# Tuning a nanobody against a YbaB/EbfC family protein

The starting design is a nanobody modelled against a bacterial nucleoid-associated protein of the YbaB/EbfC family. Every structure and every change in binding described here comes from computation rather than measurement.

Target sequence: MIFDSLKQRGVQLGELKKMRDEALRIQRELAAEKIEIEEDDIKIVVSGDQKVQSLEIQGEAQSRLIEVLNKALKRSQEVAARKVQQMSGGLSGLLGK

Starting nanobody: QVQLQESGGGLVQAGGSLRLSCAASGGTSGIAVMAWFRQAPGKAREFAAGIGWSSGTTDYEDSVKGRFTISRDNAKNTMYLQMNSLKPEDTAVYYCAALKPVSALLVALDGYDIYWGKGTQVTVSS

Backbone model:
Amino acid sequence: MIFDSLKQRGVQLGELKKMRDEALRIQRELAAEKIEIEEDDIKIVVSGDQKVQSLEIQGEAQSRLIEVLNKALKRSQEVAARKVQQMSGGLSGLLGK
Amino acid sequence: QVQLQESGGGLVQAGGSLRLSCAASGGTSGIAVMAWFRQAPGKAREFAAGIGWSSGTTDYEDSVKGRFTISRDNAKNTMYLQMNSLKPEDTAVYYCAALKPVSALLVALDGYDIYWGKGTQVTVSS
């Protein structure tokens, strides 16, 4: 549980910083991955962090659709995160990993 | 950005009670943990009490167990700290903290941004 790390004086904020930095490094690596799918007249590029980067239909960019799709994907990701958080996942390895 | 506003601090005699509130606003979706930290004069900021925002699981620093109760109202995005049987040693600036995963996709990695309130002074006189 994250609370064990928070209760240990003098170290807890430093360990949280390390975990944050590692997660940000992985986030950057995912954002750099590009996945391109083209079927018929639809071409889409999505980054590894599940953001639509471009979307074309018949060669025409679909900026409004991209905005709405990314809002929906972000909300979907947040729902999944809440479910993971409810499973009591935490910082159990912060101490002694 | 998550914005946190504490209230409820003040001056109280030993043995008394105070109730702190922390209202969260702006970008509050995805907060994993809310917590109270406190900083006594000349000391480091230290954990006092925390609550898992989705689970409701609570935990407390040993020196406050049985005297402090943390609670939440998720509909209002507000956390409370009921502080009973206050001692002069509880004198500190109390900070609300929100821990939000740096990415909803990576919540299992336990990487958090920490957002701090401005703090509220609690002074317990003997």
């Amino acid at each position: 549980m994250i609370f064990d790390s928070l209760k240990q004086r003098g170290v807890q904020l430093g360990e949280l910083k390390k975990m944050r930095d590692e997660a940000l490094r992985i986030q950057r690596e995912l954002a750099a991955e590009k996945i391109e799918i083209e079927e018929d007249d639809i071409k889409i590029v999505v980054s590894g962090d599940q953001k639509v980067q471009s979307l074309e239909i018949q060669g025409e960019a679909q900026s409004r659709l991209i905005e709405v799709l990314n809002k929906a994907l972000k909300r979907s990701q947040e729902v999944a995160a809440r479910k993971v958080q409810q499973m009591s996942g935490g910082l159990s390895g912060l101490l002694g990993k | 950005q998550v914005q946190l506003q504490e209230s409820g601090g003040g001056l109280v005699q030993a043995g008394g009670s105070l109730r702190l509130s922390c209202a969260a606003s702006g970008g509050t979706s995805g907060i994993a943990v809310m917590a109270w930290f406190r900083q006594a004069p000349g000391k480091a900021r230290e954990f006092a009490a925390g609550i898992g925002w989705s689970s409701g699981t609570t935990d407390y620093e040993d020196s406050v167990k049985g005297r402090f109760t943390i609670s939440r109202d998720n509909a209002k995005n507000t956390m409370y700290l009921q502080m009973n049987s206050l001692k002069p040693e509880d004198t500190a600036v109390y900070y609300c903290a929100a821990l939000k995963p740096v990415s909803a996709l990576l919540v299992a990695l336990d990487g958090y941004d920490i957002y701090w309130g401005k703090g509220t002074q609690v002074t317990v006189s003997s």

Residues are numbered sequentially along each chain, without an antibody numbering scheme.

The binder's long CDR3 loop lies across the target's helices. Its V102, L106 and L109 cover the stretch from target R20 to L30, while its A104 and V107 meet the stretch from Q77 to Q85. Binder D113 forms a salt bridge with target R20, and CDR1, CDR2 and the framework reach the target's N-terminal segment. Each variant is compared with the parent sequence, meaning the best design so far.

## S to D at position 29

If S to D at position 29 is tested, it should come out about level with the parent sequence. Neither side chain at this CDR1 position makes steady contact with the target, so the added charge probably has little to act on. S29 stays.

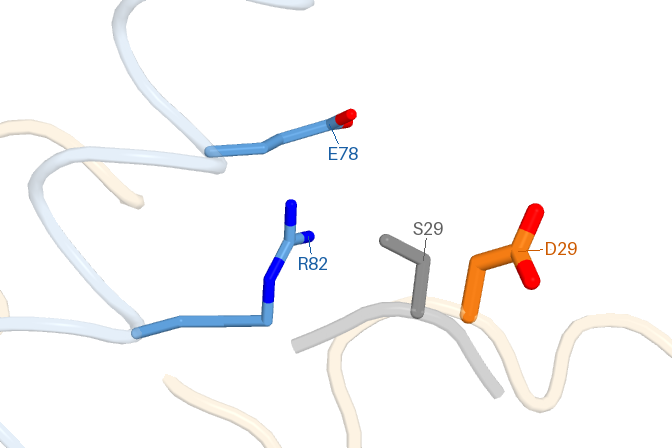
S to D at position 29 near target E78 and R82, with the old side chain gray, the new one orange and target residues blue. Dashes in these pictures mark polar contacts in a single prediction; only those that persist from model to model count as bonds in the text.

## V to L at position 102

With V to L at position 102, the binder may well bind much less avidly. In CDR3, V102 nestles against target R20, A23 and L24, whereas the leucine variant finds no reliable placement. Both residues are hydrophobic, so the trouble may be leucine's extra length in a snug space.

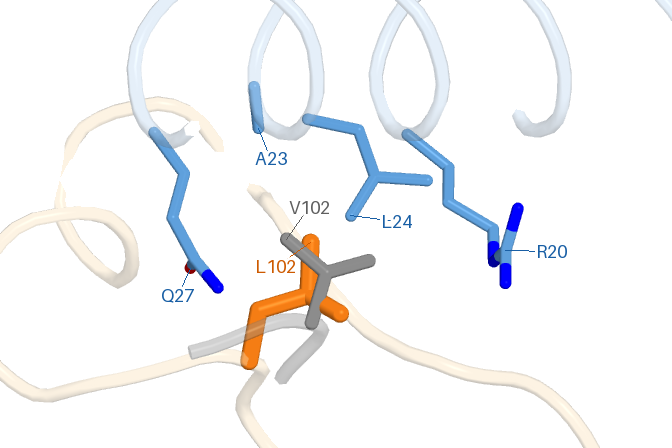
V to L at position 102, with target R20, A23, L24 and Q27.

## L to G at position 109

Next is L to G at position 109, and predicted affinity falls sharply. The CDR3 leucine rests on target A23 and I26, and without it the complex cannot be modelled with confidence. Glycine likely both uncovers this nonpolar patch and loosens the loop.

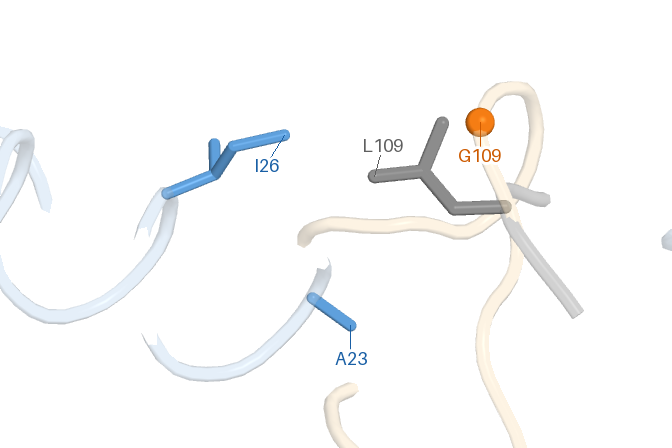
L to G at position 109, with target A23 and I26.

## D to G at position 110

The D to G swap at position 110 seems to hurt predicted binding. D110, in CDR3, lies against target M19 and L91, which glycine only grazes. The side chain apparently fills useful space.

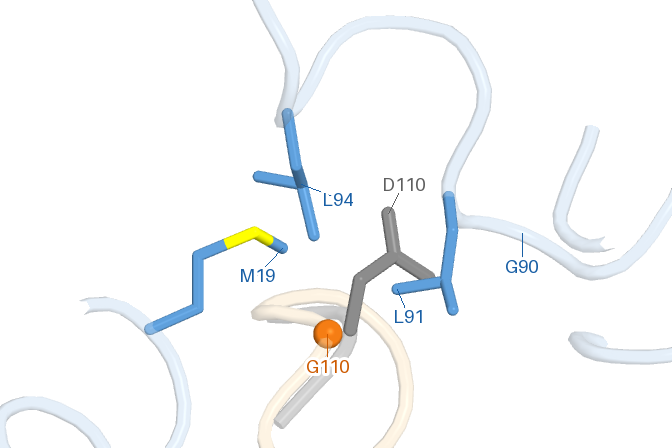
D to G at position 110, with target M19, G90, L91 and L94.

## L to G at position 105

Our model suggests that L to G at position 105 hinders recognition of the target. L105 in CDR3 leans on the target loop at D49 and Q50. Glycine trades that packing for a hydrogen bond between its backbone and that of D49. The binder also shifts, losing the salt bridge from its E46 to target R9. The new bond does not appear to repay these losses.

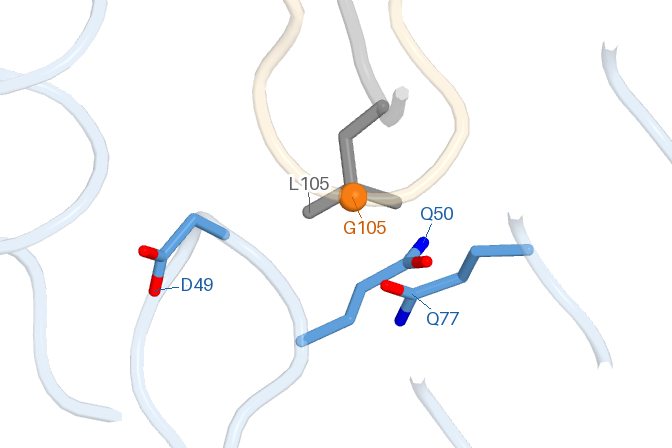
L to G at position 105, with target D49, Q50 and Q77.

## A to V at position 104

For A to V at position 104, the forecast is a probable improvement. Both CDR3 residues touch target Q77 and E78, but valine's two extra methyl groups plausibly cover the nonpolar stems of those side chains better. Binder S103 also gains packing against target Q27, although the E46 salt bridge to R9 disappears. V104 joins the parent sequence.

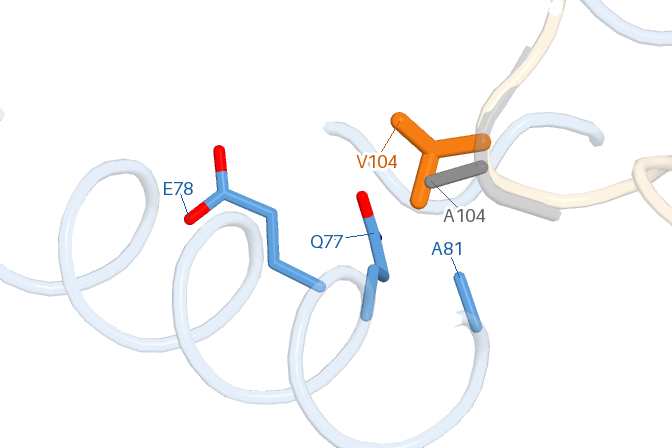
A to V at position 104, with target Q77, E78 and A81.

## D to I at position 110

If D to I at position 110 is tested, it should finish far behind the parent sequence. In the updated parent, D110 touches target M19 and hydrogen-bonds to S92. Isoleucine cannot make that bond, and no trustworthy pose emerges. Nonpolar bulk seems a poor substitute for a polar tip here.

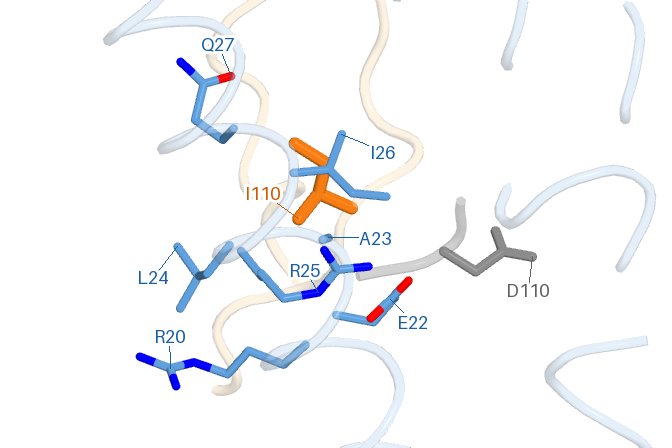
D to I at position 110, with the variant laid onto the earlier design's pose beside target R20 and E22 through Q27.

## D to G at position 110, with V104 present

With D to G at position 110 in this parent, the binder may well bind far less avidly. Glycine loses the bond to target S92 and hardly reaches M19, despite new packing from binder Y112 and D113. The penalty is steeper than before, perhaps because the aspartate now has a hydrogen bond to lose.

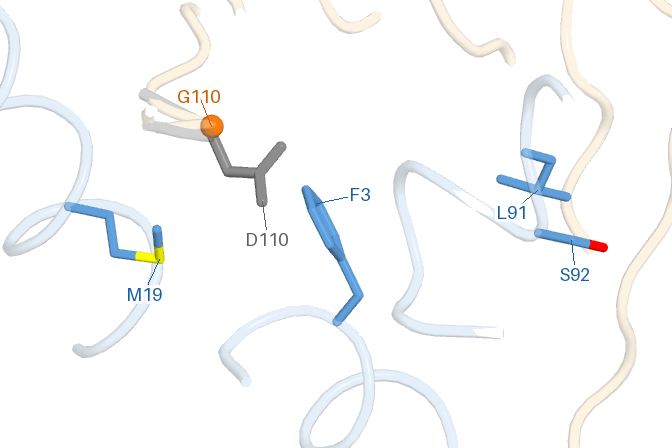
D to G at position 110, with target F3, M19, L91 and S92.

## V to E at position 33

The swap is V to E at position 33, and computed affinity worsens. In the parent, this CDR1 valine contacts target L91. Glutamate instead meets M1, I2 and F3, hydrogen-bonding to the backbone of the last two. The pose moves, and binder D110 loses its bond to target S92. The new contacts may come at the expense of a better arrangement.

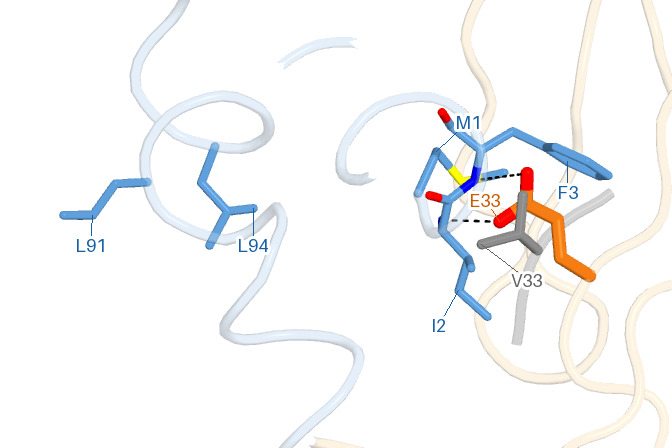
V to E at position 33, with target M1, I2, F3, L91 and L94.

## D to E at position 110

The D to E swap at position 110 seems to help predicted binding. The side chain leaves target M19 and settles against G90, L91 and S92. It still hydrogen-bonds to S92 and adds bonds to the backbone of S92 and G93. One more methylene likely brings the carboxylate within reach of those backbone amides, an interaction neither glycine nor isoleucine offers. E110 is carried forward.

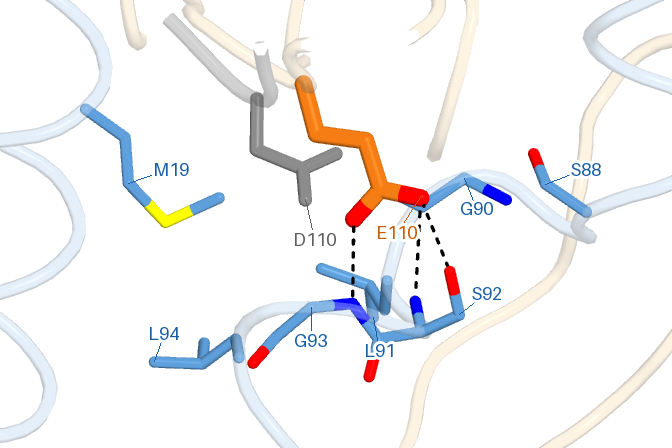
D to E at position 110, with target M19, S88 and G90 through L94.

## L to N at position 106

Our model suggests that L to N at position 106 severely hinders recognition. In CDR3, L106 sits against target I26, Q27 and L30, a largely hydrophobic helix face. Asparagine leaves the binding pose uncertain, probably because its amide is costly to bury there.

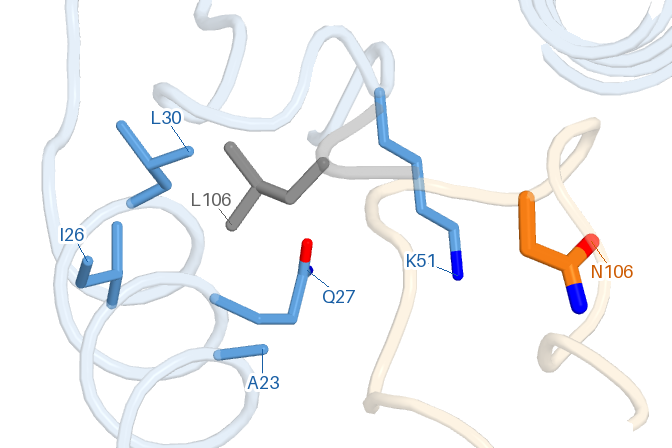
L to N at position 106, with the variant laid onto the earlier design's pose beside target A23, I26, Q27, L30 and K51.

## S to V at position 54

For S to V at position 54, the prediction is a probable gain. The CDR2 serine only brushes target Q85 and Q86, while valine packs against both. As at position 104, a compact nonpolar group seems to suit the stems of polar helix residues. Elsewhere, binder F47 gains target L94 and binder F37 loses L16. V54 enters the parent sequence.

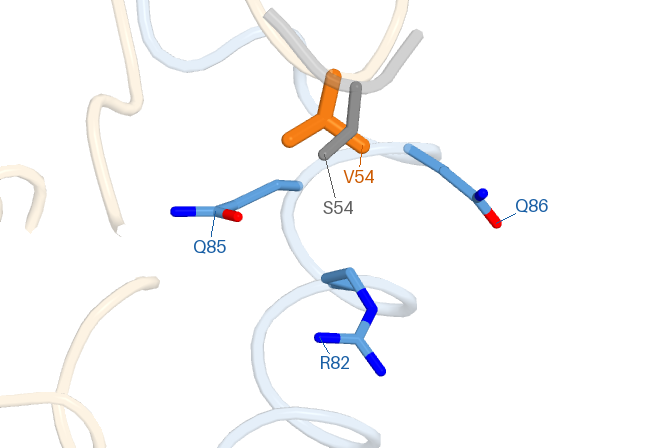
S to V at position 54, with target R82, Q85 and Q86.

## L to E at position 99

If L to E at position 99 is tested, it should trail the parent sequence by a wide margin. Near the base of CDR3, L99 contacts target L16 and L94. The glutamate variant has no dependable pose, as might be expected when a charged, polar group is pushed into a leucine cluster.

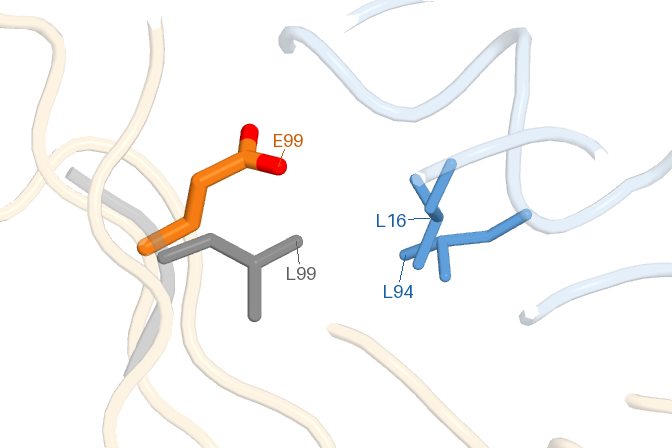
L to E at position 99, with the variant laid onto the earlier design's pose beside target L16 and L94.

## G to M at position 50

With G to M at position 50, the binder may well bind much more weakly. G50 in CDR2 makes only glancing contact with target L91, and methionine yields no convincing complex. The apparent gap may be room that the target's loop needs.

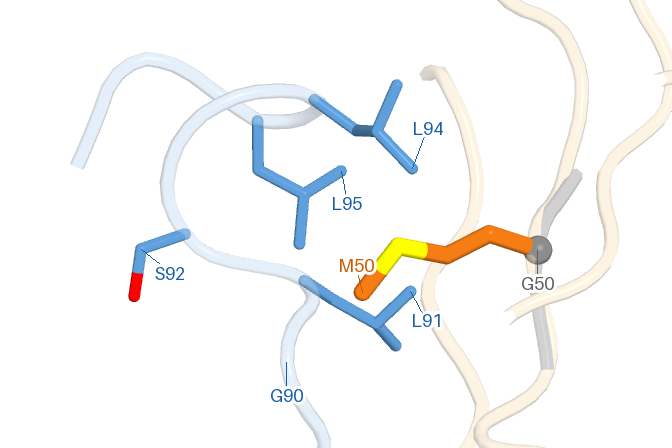
G to M at position 50, with the variant laid onto the earlier design's pose beside target G90, L91, S92, L94 and L95.

## G to F at position 52

After G to F at position 52, predicted affinity declines. This CDR2 glycine skims target G89 and L91, whereas phenylalanine presses on I2, F3, S88 and G89. The pose changes, and binder V33 leaves target G90 and L91 for F3. The ring probably disturbs the fit of that loop, outweighing its added contacts.

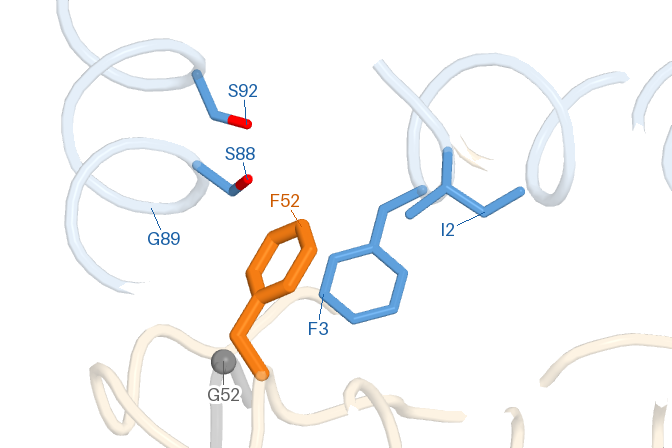
G to F at position 52, with target I2, F3, S88, G89 and S92.

## Y to F at position 112

The Y to F swap at position 112 seems to hurt predicted binding badly. Y112 in CDR3 hydrogen-bonds to the backbone of target G90. Phenylalanine lacks the hydroxyl and lies against I2 instead, while binder V33 again loses G90 and L91. That hydroxyl may help hold the target's loop in place.

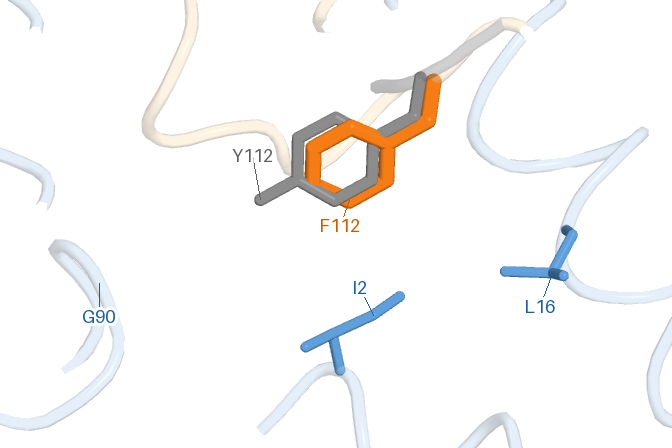
Y to F at position 112, with target I2, L16 and G90.

## L to N at position 99

Our model suggests that L to N at position 99 greatly impairs recognition. The leucine that touches target L16 and L94 is again removed, and the binder cannot be placed reliably. Since asparagine is neutral, the shared problem with glutamate is likely lost hydrophobic packing rather than charge alone.

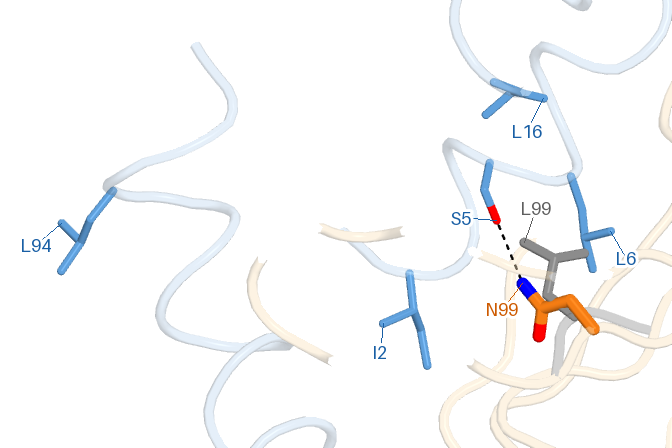
L to N at position 99, with the variant laid onto the earlier design's pose beside target I2, S5, L6, L16 and L94.

## What this target wants from a binder

The best design combines A to V at position 104, D to E at position 110 and S to V at position 54. It is predicted to bind far better than the start, with a confidently modelled interface.

Final nanobody: QVQLQESGGGLVQAGGSLRLSCAASGGTSGIAVMAWFRQAPGKAREFAAGIGWVSGTTDYEDSVKGRFTISRDNAKNTMYLQMNSLKPEDTAVYYCAALKPVSVLLVALEGYDIYWGKGTQVTVSS

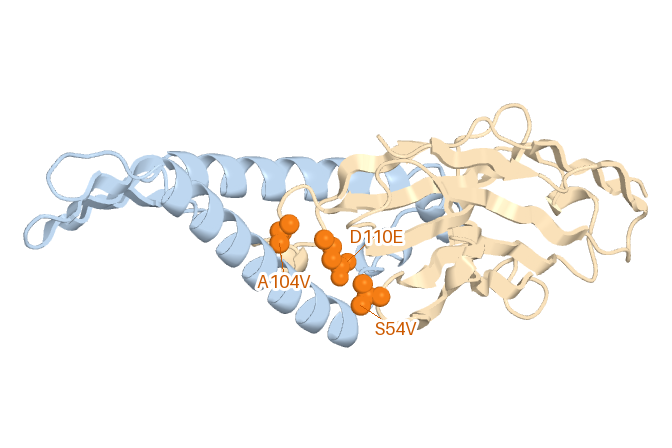
The whole final complex, with the target pale blue, the binder pale orange and side chains that differ from the start as orange spheres.

The predictions favor a hydrophobic CDR3 fitted closely to the target's helices. Binder L99 covers target L16 and L94, while V102, L106 and L109 cover the face from R20 to L30. L105 extends the packing to the target loop at D49 and Q50. Valine is preferred over the smaller starting residues at binder positions 54 and 104, where it meets glutamine and glutamate side chains.

At the target's loop from G90 to G93, the predictions favor well-placed hydrogen bonds, supplied by the carboxylate of binder E110 and the hydroxyl of Y112. Nearby, they favor nonpolar V33 and the room left by G50 and G52.

They disfavor polar residues at binder positions 99 and 106, glycine at 105, 109 or 110, loss of the polar tips at 110 and 112, and extra bulk at 50, 52 or 102. New contacts deserve caution too, since the swaps at 33, 52 and 112 each reach the target's N-terminus, give up contact with the loop around G90, and are predicted to bind worse.